The target is mouse ubiquitin-like protein 3: MSSHVPADMINLRLILVSGKTKEFLFSPNDSASDIAKHVYDNWPMDWEEEQVSSPNILRLIYQGRFLHGNVTLGALKLPFGKTTVMHLVARETLPEPNSQGQRNREKTGESNCC

The starting antibody Fv, numbered sequentially along each chain, is: VH: EVQLVQSGAEVKKPGSSVKVSCKASGYSILYYITHWVRQAPGQGLEWIGEILAIINNTNYNQKFKDRATLTVDKSTSTAYMELSSLRSEDTAVYYCARDIGEESEGSILAIWGQGTLVTVSS VL: DIQMTQSPSSVSASVGDRVTITCKASQGISNDIAWYQQKPGKSPKLLIYAAGTRASGVPSRFSDSGSGTDFTLTISSLQPEDFATYFCQQSYDSTITFGGGTKVEIK

In silico complex, binder last:
């Protein structure tokens, strides 16, 4: 557990396809779309080579699945005061997902990411 | 048109390996979860595992974890399933399937390949 | 792993009959269930997912019900094209499991 993570915030460690990482603090009210926009607007200087053309092509992956843009961190029941790892990827040509939105469900296992 | 086209039937000896291909047409396999499912003759469906190629994330049924390997060649939009140390019990039709749902809908295998018969002679 | 116990293993029925197939999960799976139809020599076809959502092109005579651990697929008026084997599937945990299948046969 990081000692500098506020007890009311969620710390995300974002991993790019390139392997670069950076941590960001978010509230449980922040949606996947909000997070993508925030990271786009505050793009780290050492990520210059990975710069994207707009926030709309950025998607979050958690436990091996894409997050719908409307999903909030609170809906995922992520732990406060701890670091959660997600991938941030650019999806410039992706079709619309078949999902109609978030359902009330809870995963009991973790993805085995290589 | 979105479709999955699998490689042709194979006959294998016990102890060998098989590698089945699954080519995605009409979409890039990189951004979708590809599942592998098998069906022994006259039997039900058995999930082998899944892969999300953009992050090289795999998840295996524990039964197959030591023998199955899932990969994707992103340049050809083709998924592969390799099963090693084959036995007669591995005789089955092997399917690939696309999961186009997101986190909130569970795993939904909406588009299936035509299946690949793998016969392991004892 | 979450076990899906599907029953019956087969049912003989006539066109127009109401057919009911059940799946029981070994633990609660929320709404993370899907149902598939498979005809001989063909790949499975998705019918219903997320506990109540019909896939595109699936007739309204197919419905499901249930929650938690007990789930039911109903064909309200069996048609000739419905003679097939049906499977349930859970995806609540990281390991997908299927029911054993129910073969619907002509009486």
């Amino acid at each position: 557990m990081s000692s500098h993570v506020p007890a009311d915030m969620i710390n995300l460690r974002l991993i790019l396809v390139s392997g670069k990482t950076k941590e960001f603090l978010f509230s449980p009210n922040d949606s996947a779309s909000d997070i993508a926009k925030h990271v786009y607007d505050n793009w780290p200087m050492d990520w210059e080579e990975e710069q994207v053309s707009s926030p709309n092509i950025l998607r979050l992956i958690y436990q091996g699945r894409f997050l719908h843009g409307n999903v909030t961190l609170g809906a995922l029941k992520l732990p406060f005061g701890k670091t959660t790892v997600m991938h941030l990827v650019a999806r410039e040509t992706l079709p619309e997902p078949n999902s109609q939105g978030q359902r009330n469900r809870e995963k009991t296992g973790e993805s085995n990411c290589c | 048109e979105v479709q999955l086209v699998q490689s042709g039937a194979e006959v294998k000896k016990p102890g060998s390996s098989v590698k089945v291909s699954c080519k995605a047409s009409g979409y890039s396999i990189l951004y979708y979860i590809t599942h592998w499912v098998r069906q022994a003759p006259g039997q039900g469906l058995e999930w082998i595992g899944e892969i999300l190629a953009i992050i090289n994330n795999t998840n295996y049924n524990q039964k197959f974890k030591d023998r199955a390997t899932l990969t994707v060649d992103k340049s050809t939009s083709t998924a592969y399933m390799e099963l090693s140390s084959l036995r007669s019990e591995d005789t089955a039709v092997y399917y690939c399937a696309r999961d186009i749902g997101e986190e909130s809908e569970g795993s939904i295998l909406a588009i299936w390949g035509q299946g690949t018969l793998v016969t392991v002679s004892s | 792993d979450i076990q899906m116990t599907q029953s019956p293993s087969s049912v003989s029925a006539s066109v127009g009959d109401r057919v009911t197939i059940t799946c029981k999960a070994s633990q609660g799976i929320s709404n993370d269930i899907a149902w598939y139809q498979q005809k001989p020599g063909k790949s499975p076809k998705l019918l219903i997912y997320a506990a109540g959502t019909r896939a595109s092109g699936v007739p309204s005579r197919f419905s499901d019900s249930g929650s938690g651990t007990d789930f039911t697929l109903t064909i309200s008026s069996l048609q000739p094209e419905d003679f097939a084997t049906y499977f349930c599937q859970q995806s609540y945990d990281s390991t997908i499991t299927f029911g054993g299948g129910t073969k619907v046969e002509i009486k």

Every structure and effect on binding described here is a computed prediction rather than a measurement.

## Design 1: Tyrosine in CDR-L1

What does VL D32Y do to binding? The prediction is that it impairs it. The aspartate only grazes target R105, and the tyrosine finds no lasting partner. The antibody shifts and picks up VH contacts elsewhere, so the contacts don't readily explain the loss.

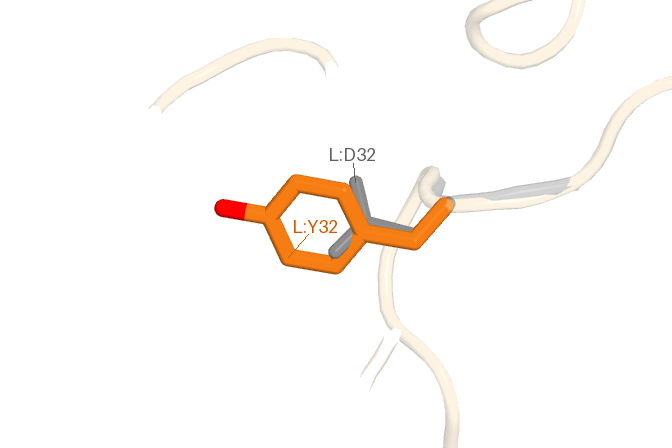
VL D32Y, with the old side chain in gray overlaid on the new pose and the new one in orange; target residues, blue in other close-ups, are too distant to appear. The close-ups each come from a single predicted structure, whose polar contacts are dashed; a bond that most other predictions lack is treated as absent in the text.

## Design 2: Swaps across three loops

What is VH L52V/G101S with VL N31K/D32W likely to do? It is expected to diminish binding greatly. VH L52 rests against target I61 and F66, whereas the shorter valine touches G64 and F66. VL K31 also lands near target K107, pairing like charges. Either could hurt, but the whole pose changes, making blame hard to assign.

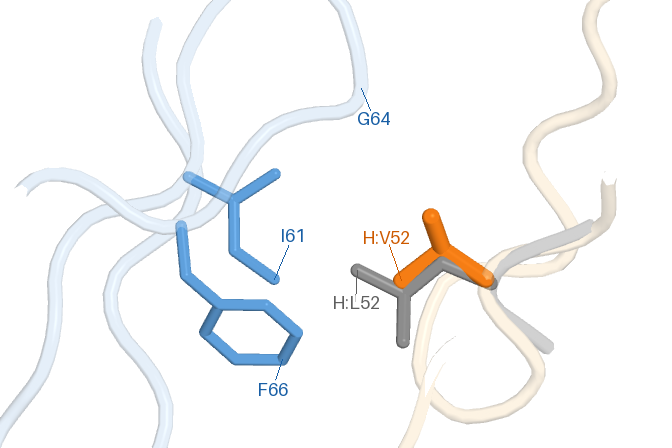
VH L52V beside target I61, G64 and F66.

## Design 3: Aromatics in CDR-H2 and CDR-H3

True or false: VH I55Y/N57Q/E102F with VL S94G changes binding very little? False; predicted binding deteriorates sharply. Beforehand, VH I55 sits against target I61 and H87, and VH E102 forms a salt bridge with target R59. Disturbing these may matter, but the new complex is too uncertain to interpret.

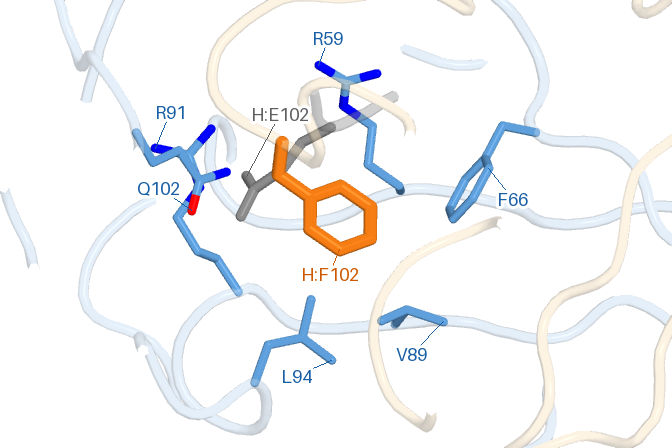
VH E102F with target R59, F66, V89 and R91.

## Design 4: Tryptophan, proline and glycines

Gain, loss or no change from VH N57W/I100P/S104G/S107G? Essentially no predicted change. The tryptophan lies against target Q63 and G64, where asparagine hardly reached, while the glycines give up hydrogen bonds to target S99 and R65. These effects may cancel.

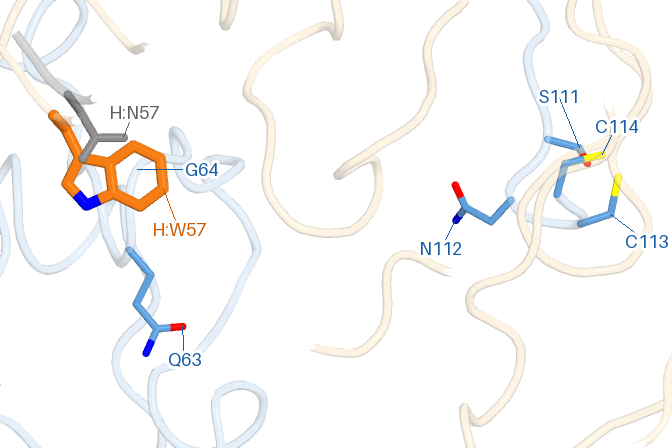
VH N57W with target Q63, G64 and S111 to C114.

## Design 5: Reworking the CDR-H3 acids

Would VH N57M/D99E/S104Y/E105S outcompete the best design so far? No, it is predicted to lose. VH E99 keeps the salt bridge to target R65, and VH Y104 adds a hydrogen bond to target N104. However, VH L52 leaves target F66 and VH E102 loses its bridge to R59, apparently a poor trade.

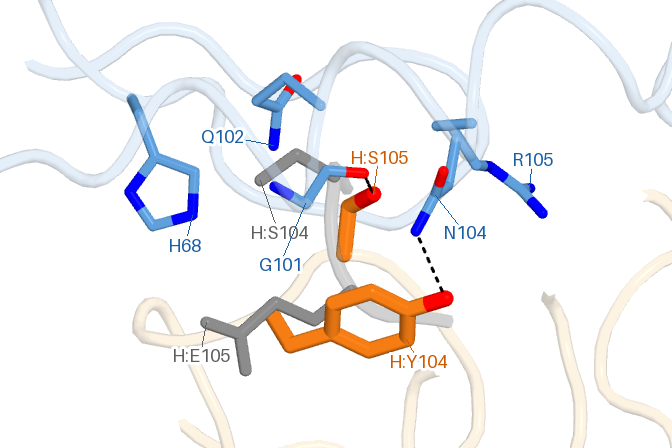
VH S104Y/E105S with target H68, G101, Q102, N104 and R105.

## Design 6: All the VH loops

How does VH Y32Q/N57H/G101A/E103F affect binding? It impairs it in the model. VH F103 keeps the backbone hydrogen bond to target F66 and spreads over R65, L67 and L76, while VH Q32 largely lets go of target P95. The extra packing may not repay removing an acid near the target's arginines.

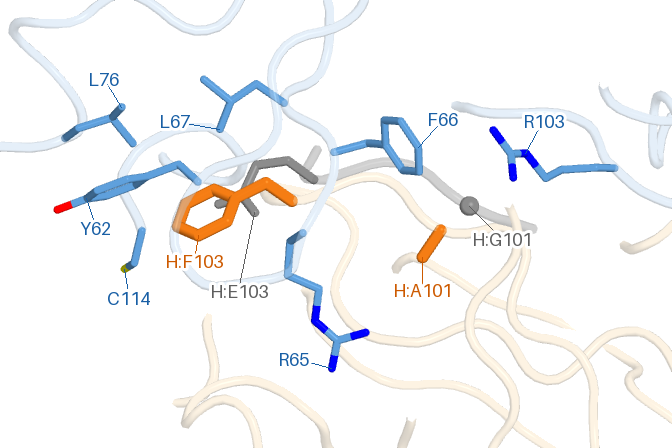
VH G101A/E103F with target R65, F66, L67, L76 and R103.

## Design 7: Serines and an aspartate

What should we expect from VH S104G/S107H with VL D32N/S91Y? Predicted binding probably diminishes, though this is uncertain. VH H107 hydrogen-bonds to target R65 as the serine did, but both VL positions lose touch with target R105. The antibody takes a different pose, and no single swap can be blamed.

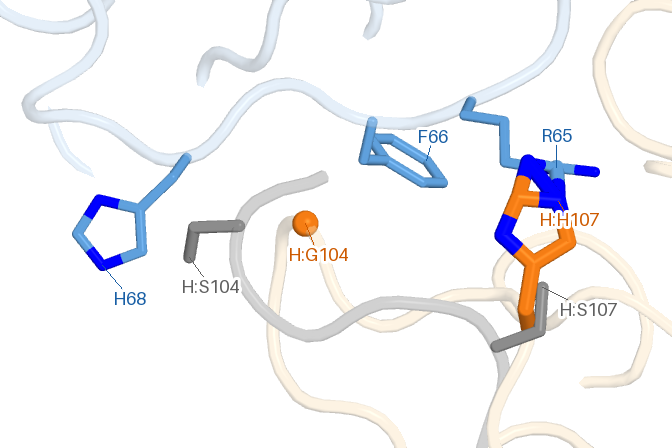
VH S104G/S107H beside target R65, F66 and H68.

## Design 8: Relocating a glutamate

Is it true that VH N57E/E103G with VL D32Y/Y92Q makes little difference? No; modelled binding deteriorates. VH E57 gains a hydrogen bond to the backbone of target G64, but VH G103 loses the hold on F66 and L67, perhaps because glycine loosens the loop. VL D32Y is also unfavorable by itself.

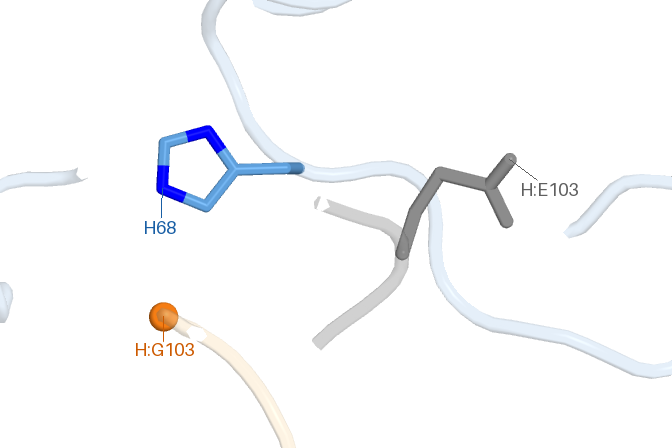
VH E103G near target H68.

## Design 9: More bulk in CDR-H3

Is VH E102W/E105Q/G106E with VL D93L a gain, a loss or neither? A large predicted loss. The tryptophan touches a broad patch including target F66, R91 and L94, but the salt bridge to R59 goes and VH L52 comes off F66. A wider footprint need not mean a better fit.

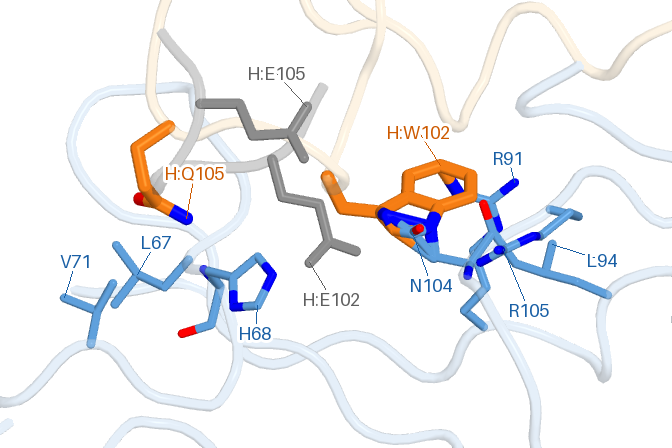
VH E102W/E105Q with target L67, H68, R91, L94 and N104.

## Design 10: Tyrosine in CDR-L3

Would VL S91Y alone outcompete the best design so far? Yes, it is predicted to, and the swap carries forward. The backbone hydrogen bond to target R105 disappears, and the tyrosine has no stable target contact. The benefit seems indirect: in the shifted pose, VH E103 forms a salt bridge with target R59 and leans on F66, while VH S104 hydrogen-bonds to R65.

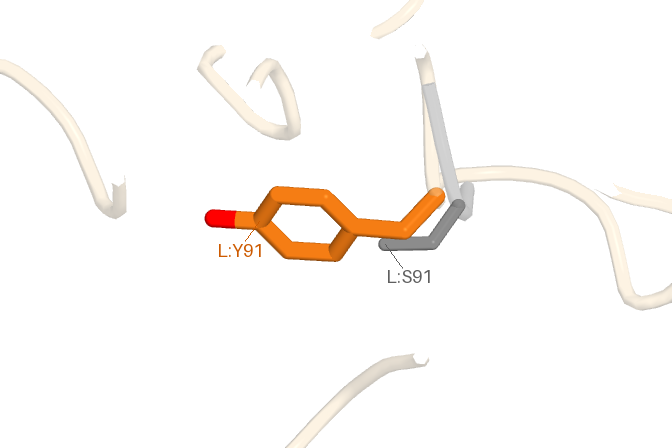
VL S91Y, with no target residue near enough to draw.

## Design 11: Asparagine in CDR-H1

What does VH I33N do to binding? It has little predicted effect, so it is not kept. Nonpolar contact with target R65 gives way to a hydrogen bond to the backbone of G64. Meanwhile VH E103 loses its bridge to target R59, possibly offsetting new VH backbone bonds to target E96.

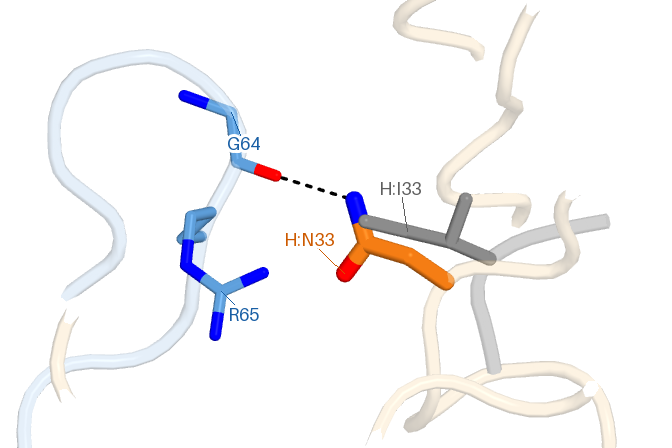
VH I33N beside target G64 and R65.

## Design 12: Proline at VH 102

What is VH N57W/E102P/G106S with VL I33L likely to do? It is expected to diminish binding. VH W57 covers target Q63 and G64, while VH P102 exchanges salt bridges with target R59 and R91 for contact with F66, R91 and P95. Neither residue at VL 33 engages the target, so any effect there would be indirect.

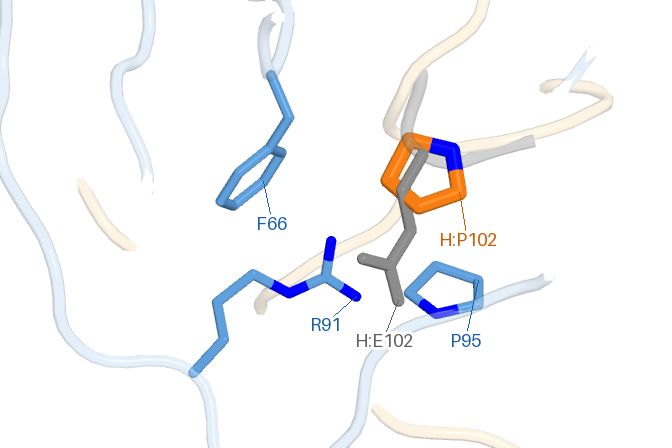
VH E102P with target F66, R91 and P95.

## Design 13: Methionine at VH 102

True or false: VH E102M changes binding very little? True, according to the prediction. Methionine gives up the bridges to target R59 and R91 but settles against F66 and H68, and its backbone bonds to H68 and R103. Charge at this position therefore looks dispensable.

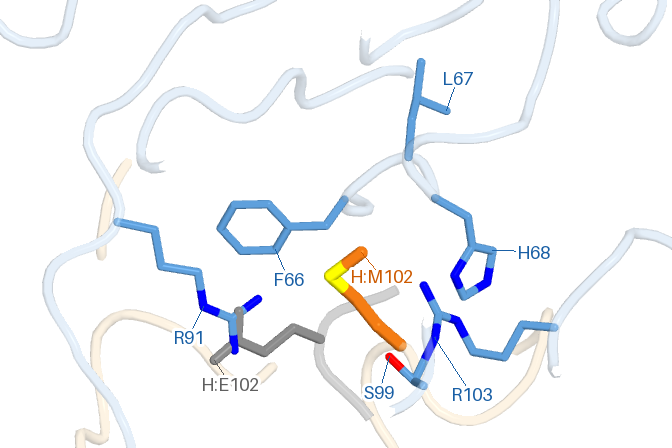
VH E102M with target F66, H68, R91 and R103.

## Design 14: A ring, two amides and an acid

Gain, loss or no change from VH H35W/I55N/E103Q/G106E? A large computed loss. The swaps remove the nonpolar side chain facing target I61 and H87 and neutralize the acid paired with R59. Both are plausible causes, but the model cannot place this antibody reliably.

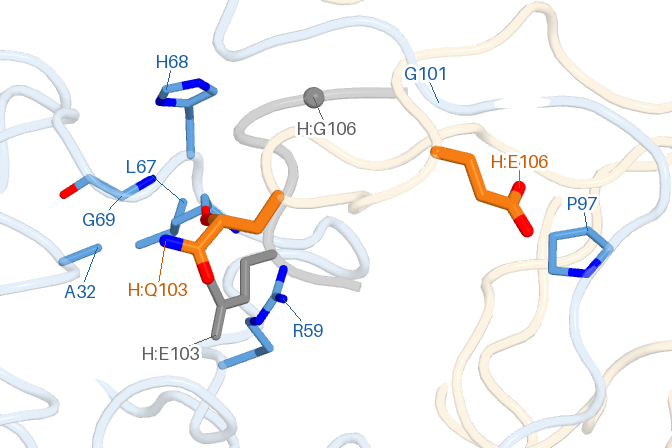
VH E103Q/G106E with target R59, L67, H68 and G69.

## Design 15: A charge reversal

Would VH I33S/E50Y/E103K/S104Y beat the best design so far? No, it is predicted to lose badly. Lysine puts a positive charge where glutamate paired with target R59. Target R65 also loses its salt bridge to VH D99 and its hydrogen bonds to VH 104 and 107. Leaving both arginines without these partners is probably costly.

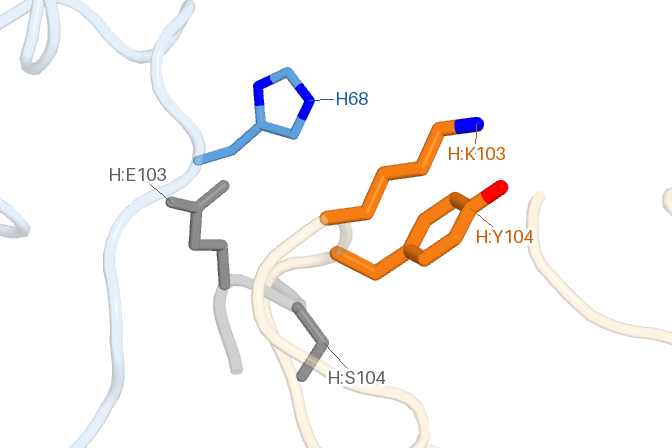
VH E103K/S104Y near target H68.

## Design 16: Earlier swaps recombined

How does VH I33N/N57W/E102P/G106S affect binding? It slightly improves the prediction, and all four swaps carry forward. VH N33 trades contact with target R65 for a bond to the G64 backbone, and VH W57 lies on Q63 and G64. VH P102 exchanges its salt bridges for packing against target R91 and P95, while VH E50 now pairs with R65.

This differs from design 12 only in having VH I33N and lacking VL I33L. Since VH I33N is neutral alone, context seems to matter.

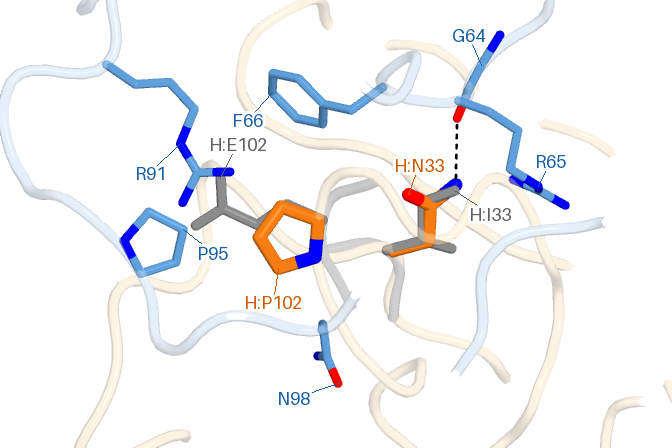
VH I33N/E102P with target G64, R65, R91 and P95.

## Design 17: Neutral side chains in CDR-H3

What should we expect from VH E103Y/E105Q/S107Q with VL Y49H? Weaker predicted binding. VH 103 keeps only a hydrogen bond in place of its salt bridge to target R59, and VH 105 loses its bridge to R105. Framework position VL 49 also leaves target Q100 and G101. The new tyrosine's broad packing apparently cannot compensate.

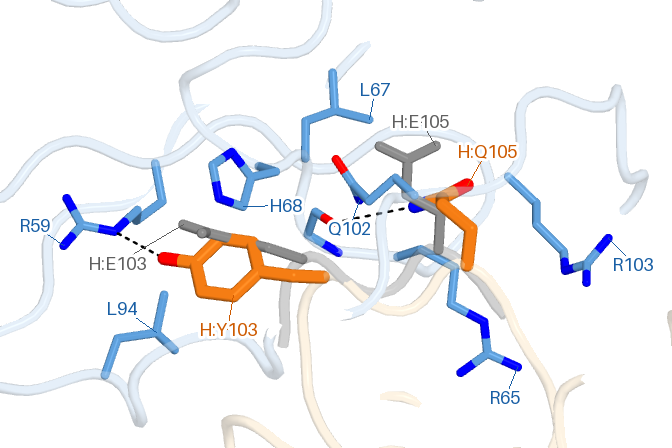
VH E103Y/E105Q with target R59, R65, F66, H68 and Q102.

## Design 18: Away from the main contacts

Is it true that VH D99I/I108V with VL R54L/D93S leaves binding about the same? Not quite; modelled binding improves slightly, and the swaps are kept. VH D99 has already lost its target partner, and of the four only VH I108 even brushes the target, at G101. None of the replacements makes lasting contact, so the contacts don't explain the gain.

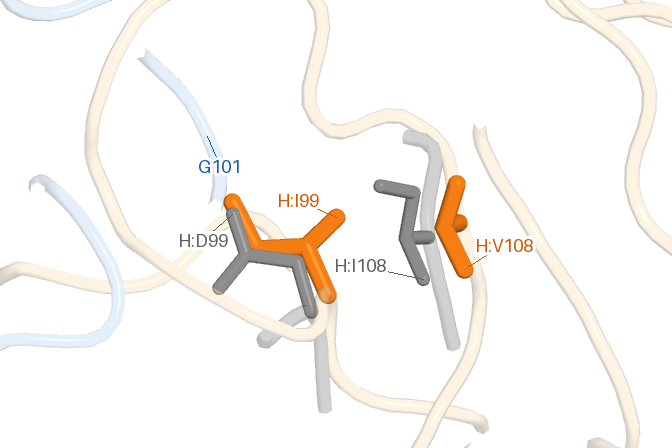
VH D99I/I108V with target G101.

## Design 19: Leucine at VH 103

Is VH E103L a gain, a loss or neither? A large predicted loss. Glutamate bridges target R59 and R91 while lying against F66 and H68. Leucine still packs, against target R59, F66, P95 and P97, but cannot pair with a charge. As a lone swap, it gives the clearest evidence that this spot favors an acid.

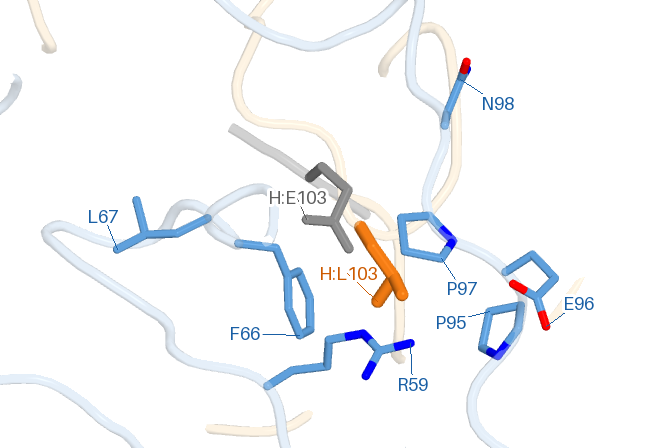
VH E103L with target R59, F66, P95 and P97.

## What this target wants

The best overall is design 18, predicted to bind far better than the start. It carries VH I33N/N57W/D99I/E102P/G106S/I108V and VL R54L/S91Y/D93S, and its interface is modelled with confidence.

Its sequence is: VH: EVQLVQSGAEVKKPGSSVKVSCKASGYSILYYNTHWVRQAPGQGLEWIGEILAIINWTNYNQKFKDRATLTVDKSTSTAYMELSSLRSEDTAVYYCARIIGPESESSVLAIWGQGTLVTVSS VL: DIQMTQSPSSVSASVGDRVTITCKASQGISNDIAWYQQKPGKSPKLLIYAAGTLASGVPSRFSDSGSGTDFTLTISSLQPEDFATYFCQQYYSSTITFGGGTKVEIK

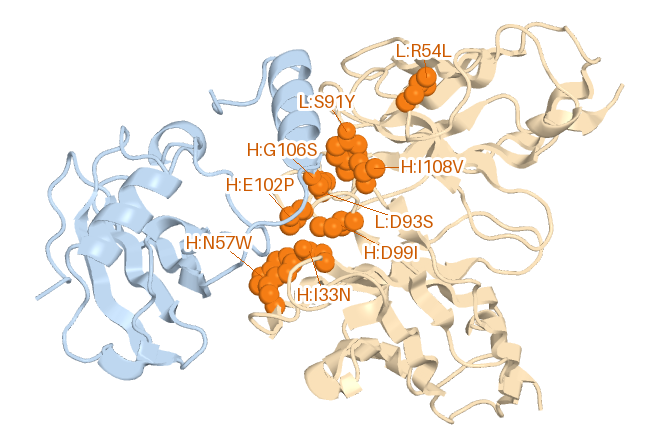
The final complex, with the target pale blue, the antibody pale orange and side chains that differ from the start as orange spheres.

The predictions favor well-placed acids facing the target's arginines. VH E103, pairing with R59 and R91, has the strongest support, since every design that replaces it fares worse. VH E50 and S107 hold target R65, and VH E105 meets R105. VH 102 is more forgiving, accepting methionine or, in suitable company, proline.

Beside these charges, the favored interface is nonpolar. VH L52, I54 and I55 cover target V17, I61, H87 and V89, and the ring of VH Y31 lies on F66, R91 and L94. The target's Q63–G64 loop takes a hydrogen bond from VH N33 and packing from VH W57, though neither is shown to help alone. Tyrosine at VL 91 does help alone, apparently by adjusting the pose.

The predictions argue against neutralizing or reversing VH E103 and against tyrosine at VL 32. Less certainly, because the swaps come in groups, they also disfavor aromatics at VH 102 and replacing the nonpolar side chains of VH L52 and I55.